# Side-chain replacements in a minibinder against a Vibrionaceae tail fiber assembly protein

The target is a tail fiber assembly protein from Vibrionaceae, possibly a single domain of it. Its site combines strands near the N-terminus with adjacent helical surface.

Target sequence: MIISFTHNGKSYVNYDTESDDFNTLDISADKKVEVVTNAKWEHVRVKRDQLMRDTDWTQVPDSQLTEDKKTEFAVYRQALRDIPQTYSDPDAVIWPEKPTV

The starting design is a 76-residue minibinder that the model cannot place reliably on the target.

Starting sequence: NDEEEDYYYYRYLFRKNLEEYRRLLDEKIRRGELSREEIRELEEVYRRSLRAYERGLIRRFVVEGLSIFLKRLAAD

Folding the sequences together gives this model.
């Protein structure tokens, strides 16, 4: 995967984690695992935020949704908010199914 | 389809950002505003970003990684 990160005040931009450029960086193996994991969580967070924004309209008082459907979206949105607490491994995230309108 | 539209949007944006980055970097080199070490660093950022674009490895974070350095070039 392509990642960007900061380590010891230096920015590392668009490194391929499978490349020699990344693998030969003078950075500990533990730090390389950490920055890859952090990048995966950042990707999860951005997807979650997108899915939240895409469904904000369902929670306004004058939406054209039934109360049951509004509740379905509220449950979906809570599952999204809970992802960081539900999963310890970003690769294990199972995304909730978005309700149909 | 939202993911497909996001991909084509970010591919377009990334191409524009690569072009602007190249332009700004060339301008600063021409004006003598960068040290040799800064030029080497900024050229490597460009090289890695261009390779990601050519390989079709376009995701929001790849575009945003380049944008950090693009903002630095534009601010100076």
């Amino acid at each position: 995967m392509i990642i960007s990160f900061t380590h010891n005040g230096k920015s590392y931009v668009n490194y391929d984690t499978e490349s020699d450029d990344f693998n030969t960086l003078d950075i500990s193996a533990d730090k390389k695992v950490e920055v890859v994991t952090n990048a995966k969580w950042e990707h999860v967070r951005v997807k979650r935020d997108q899915l939240m924004r895409d469904t904000d309209w369902t929670q306004v008082p004058d939406s054209q949704l039934t109360e049951d459907k509004k509740t379905e979206f509220a449950v979906y949105r809570q599952a999204l908010r809970d992802i960081p607490q539900t999963y310890s491994d970003p690769d294990a995230v199972i995304w909730p199914e978005k309700p149909t309108v | 389809n939202d993911e497909e539209e996001d991909y084509y949007y970010y591919r377009y944006l990334f191409r524009k950002n690569l072009e602007e980055y190249r332009r700004l970097l060339d301008e600063k080199i021409r004006r003598g505003e960068l040290s040799r070490e800064e030029i080497r660093e900024l050229e490597e950022v460009y090289r890695r970003s261009l390779r990601a674009y050519e390989r079709g490895l376009i995701r929001r974070f790849v575009v945003e990684g380049l944008s950090i350095f693009l903002k630095r070039l534009a601010a100076d």

All complexes described here are modeled, and all binding outcomes are predicted rather than measured. Each mutant is made from, and compared with, the best design so far, called the working design.

## 1. V62Q

Binder V62, in helix 3, has no assignable contacts while the binder's position is uncertain. If V62Q is made, the binder is predicted to bind worse, and valine stays. The mutant is also unplaced, so contacts cannot explain the loss.

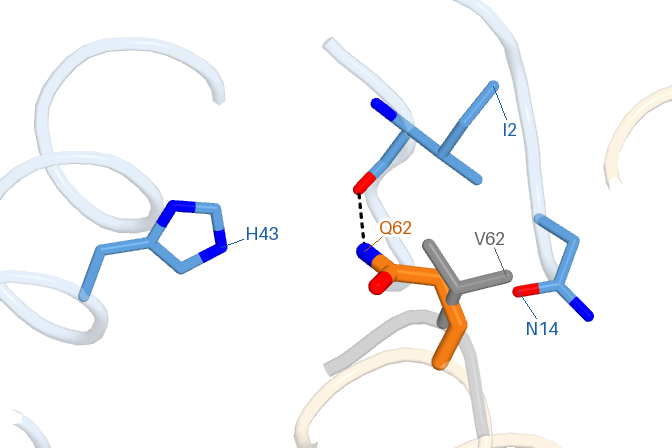
V62Q near target I2, N14 and H43, with the old side chain gray, the new one orange and target residues blue. The close-ups each come from a single predicted structure, whose polar contacts are dashed; the text counts only contacts that most of the models share.

## 2. F61R

Binder F61, also in helix 3, likewise has no defined partners. For F61R, predicted binding is about steady, and the replacement is not kept. Trading the aromatic ring for a positive charge leaves the placement unresolved.

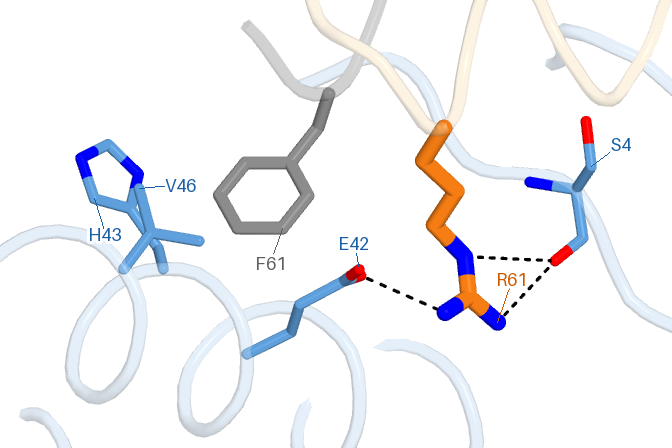
F61R with target S4, E42, H43 and V46.

## 3. R47E

Binder R47 lies in helix 2, with its contacts still undetermined. The model says R47E leaves binding roughly unchanged, and arginine stays. With neither version reliably docked, this says little about the preferred charge here.

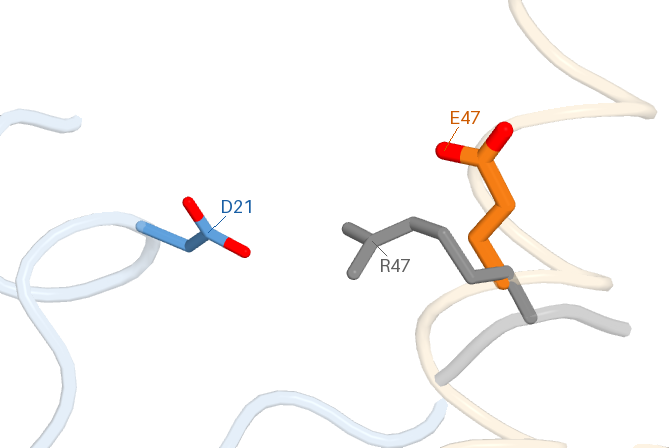
R47E with target D21.

## 4. F61E

This mutant puts an acid in place of binder F61, which has no established contacts. If F61E is made, the binder is expected to bind better, and it becomes the working design. The complex now takes a defined arrangement, with E61 grazing target N14 and H43. A carboxylate may suit these polar neighbors better than phenylalanine or arginine, although such light contact explains the gain only partly.

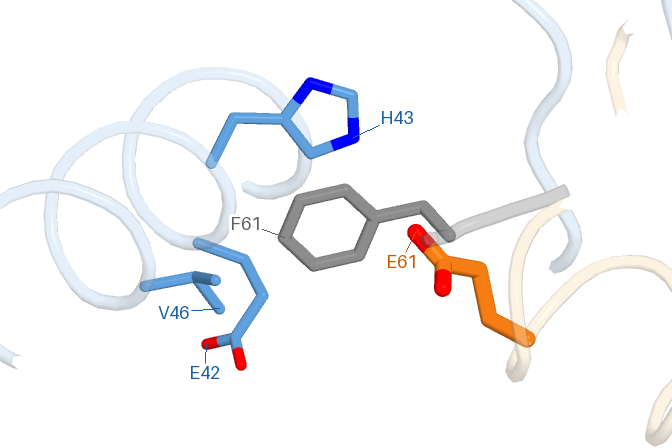
F61E with target E42, H43 and V46.

## 5. R59V

Binder R59, in the loop before helix 3, rests against target H43. For R59V, predicted binding is much lower, and the mutant is discarded. The binder loses its defined placement. Valine probably lacks the reach of arginine, and its branching may also constrain the loop.

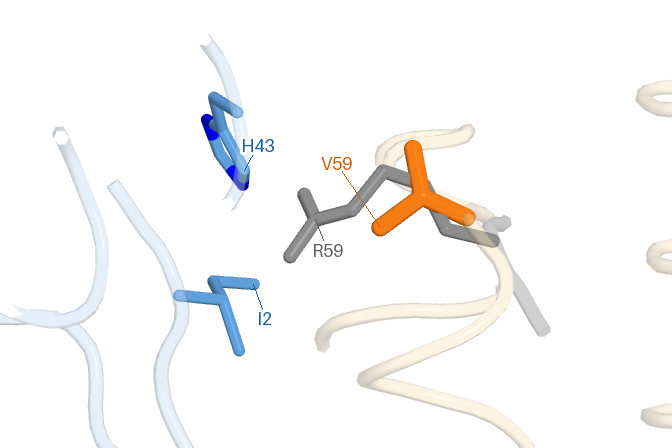
R59V with target I2 and H43.

## 6. R59G

Here the side chain of binder R59, which lies against target H43, is removed altogether. The model says R59G weakens the interface, so arginine stays. Docking again becomes uncertain, consistent with a need for a long side chain. The penalty is smaller than for valine, perhaps because glycine accommodates the loop more easily.

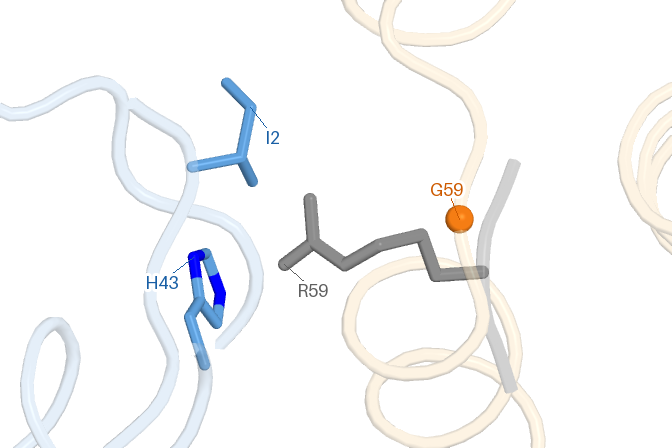
R59G with target I2 and H43.

## 7. R60Q

Binder R60, in helix 3, makes no persistent contact with the target. If R60Q is made, the binder is predicted to bind about equally well, and the working design is unchanged. Q60 also finds no lasting partner, which probably explains the tolerance. Binder F69 loses its packing on target S11 at no evident cost.

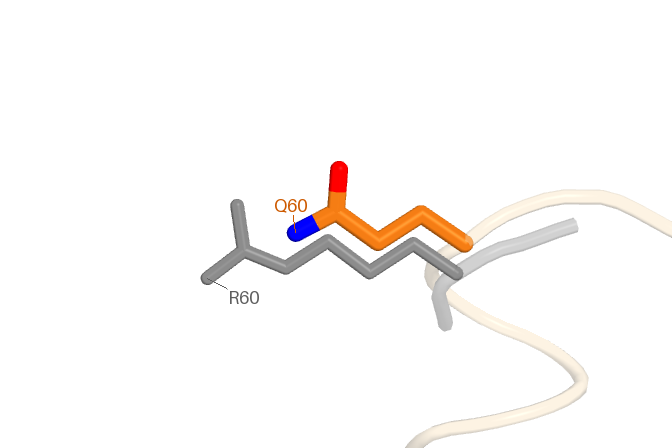
R60Q, with no target residue close enough to be drawn.

## 8. S49T

Binder S49, in helix 2, hydrogen-bonds to target N14. For S49T, computed binding is much lower, and serine is retained. The mutant can no longer be positioned with confidence. Threonine keeps the hydroxyl, so its extra methyl group may crowd the contact or turn the hydroxyl away.

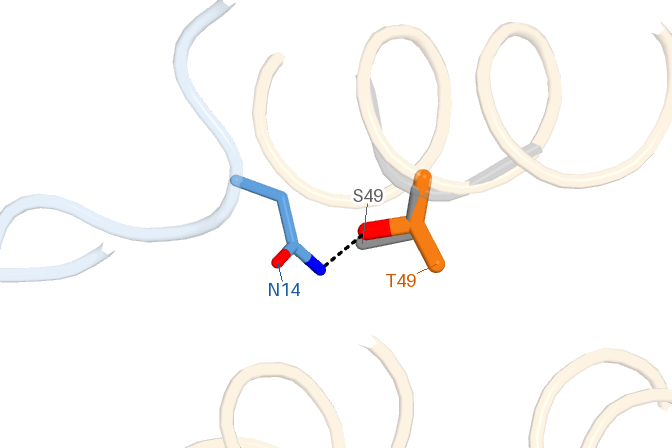
S49T with target N14.

## 9. V45I

Binder V45, in helix 2, only brushes target V13. The model says V45I strengthens the interface, and it joins F61E in the working design. I45 packs against V13, suggesting that one extra carbon closes a gap between hydrophobic side chains.

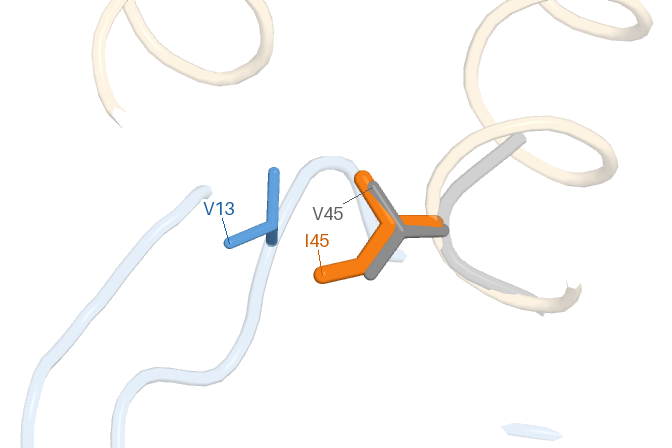
V45I with target V13.

## 10. E41K

Binder E41, in helix 2, lightly contacts target K10. If E41K is made, the binder is expected to bind worse, so glutamate stays. K41 has no stable partner, and the hydrogen bond from binder E61 to target H43 disappears. Repulsion between the lysines may shift the binder, outweighing any relief as binder E44 leaves the like-charged target D21.

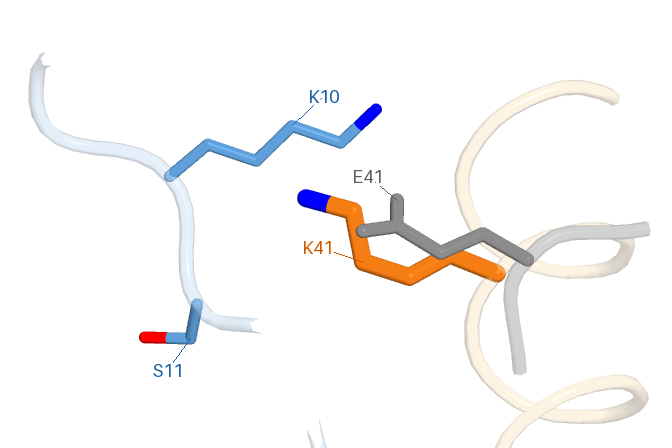
E41K with target K10 and S11.

## 11. E61F

Binder E61, which now hydrogen-bonds to target H43, is returned to phenylalanine. For E61F, predicted binding is much lower, and the reversion is dropped. F61 packs against target E42, H43 and V46 but cannot form that bond. Binder R59 also loses its hydrogen bond and packing with H43, while E44 moves away from target D21. The ring seems to disrupt the polar contacts around H43.

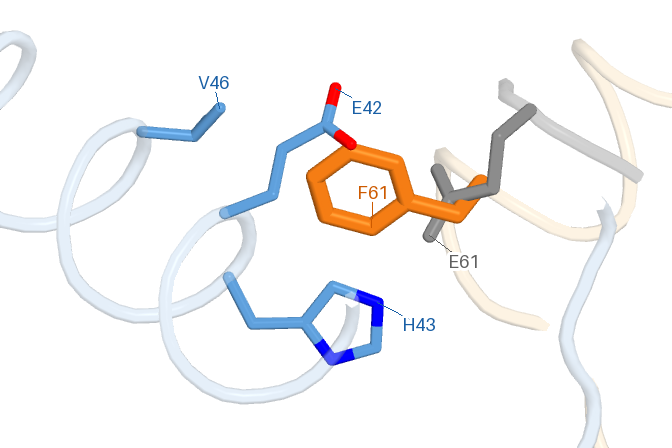
E61F with target E42, H43 and V46.

## 12. L66F

Binder L66, in helix 3, makes marginal contact with target V13 and N14. The model says L66F greatly strengthens the interface, and it is carried forward.

F66 touches the same residues just as lightly, so its own contacts do not explain the gain. Elsewhere, binder R60 gains packing on target V46, and E61 on target E42 and H43. The binder gives up hydrogen bonds from R59 to H43 and from the V62 backbone to N14, along with F69 packing on S11. The larger ring may act indirectly by reseating helix 3.

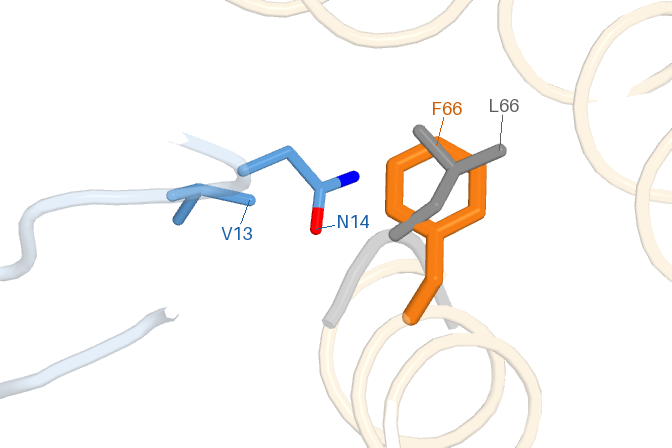
L66F with target V13 and N14, the old binder superimposed on the new pose.

## 13. E61L

Binder E61 now lies against target E42, H43 and V46 and hydrogen-bonds to H43. If E61L is made, the binder is predicted to bind worse, and glutamate remains. Leucine keeps the packing but not the bond. Binder R48 loses its packing on target N14, R59 loses its hydrogen bond to the target I2 backbone, and E44 parts from target D21. As with phenylalanine, nonpolar contact apparently cannot replace the carboxylate.

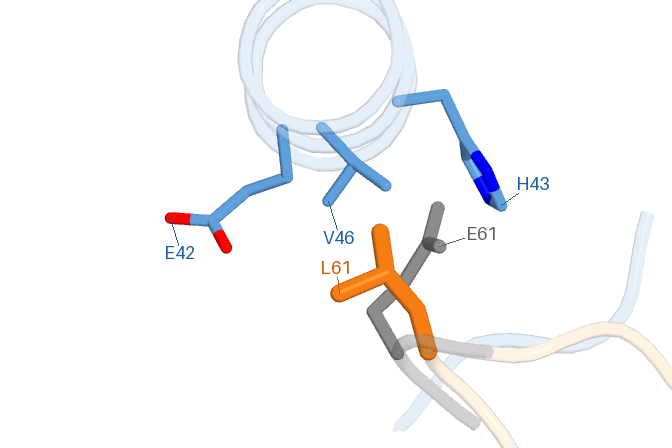
E61L with target E42, H43 and V46.

## 14. F69Y

Binder F69, in helix 3, sits against target V13. For F69Y, expected binding is about steady, and the replacement is not adopted. Y69 preserves the contact, so the ring probably supplies the packing while the hydroxyl adds little.

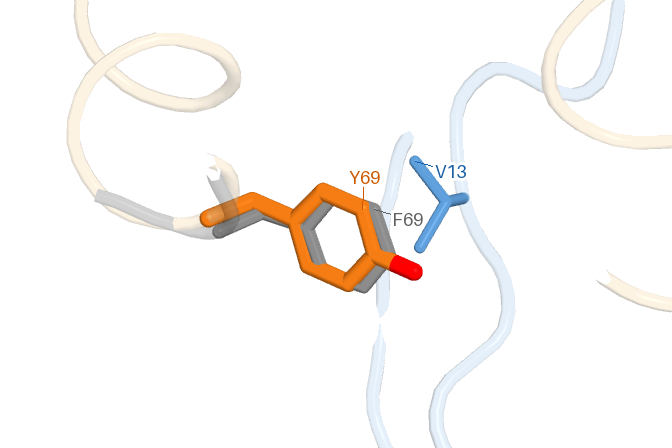
F69Y with target V13.

## 15. R59H

Binder R59 packs against target H43 and donates a hydrogen bond to the target I2 backbone. The model says R59H weakens the interface, and arginine is kept. H59 retains the packing but loses the bond. Together with valine and glycine, this suggests that the position needs both length and a hydrogen-bond donor.

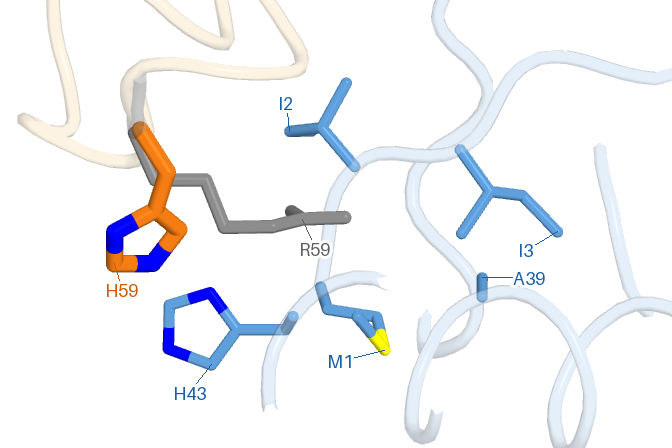
R59H with target M1, I2, I3, A39 and H43.

## 16. D6E

Binder D6, in helix 1, hydrogen-bonds to target Q50. If D6E is made, the binder is predicted to bind about equally well, and aspartate stays. E6 only skims Q50, so this bond appears to contribute little.

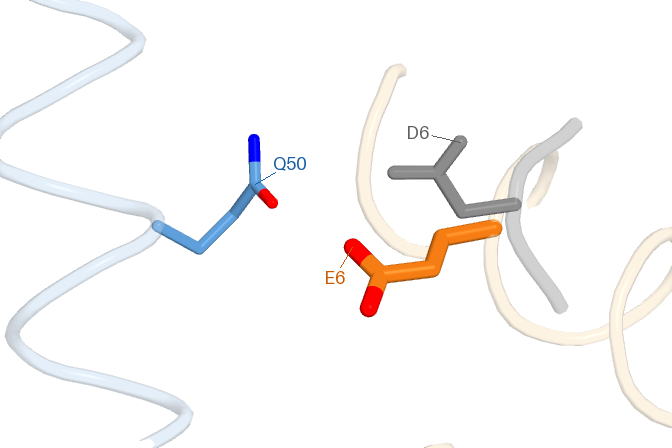
D6E with target Q50.

## Final design and target preferences

The best design carries V45I, F61E and L66F. Its predicted binding is far better than that of the starting design, and its interface is modeled with confidence.

Final sequence: NDEEEDYYYYRYLFRKNLEEYRRLLDEKIRRGELSREEIRELEEIYRRSLRAYERGLIRREVVEGFSIFLKRLAAD

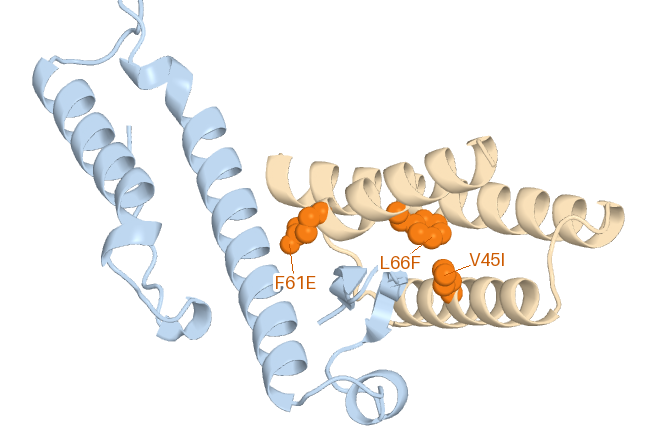
The final complex, with the target pale blue, the binder pale orange and side chains that differ from the start as orange spheres.

Around target H43, the predictions favor glutamate at binder position 61, which packs and hydrogen-bonds there, and arginine at 59, which also reaches the target I2 backbone. Along the strands, they favor a small serine at 49 for target N14, isoleucine at 45 against target V13, and phenylalanine over leucine at 66. Either phenylalanine or tyrosine serves at 69.

The final model also has binder A52, L57 and V62 covering target I2, R48 hydrogen-bonding to target Y15 and the V13 backbone, and R47 forming a salt bridge with target D21. None of these positions is varied in the docked complex. Like charges remain close at binder E44 and target D21, and at binder R60 and target R53, with unknown cost.

The predictions argue against hydrophobic residues at binder position 61, shorter side chains at 59, threonine at 49, glutamine at 62, and a positive charge at 41 facing target K10.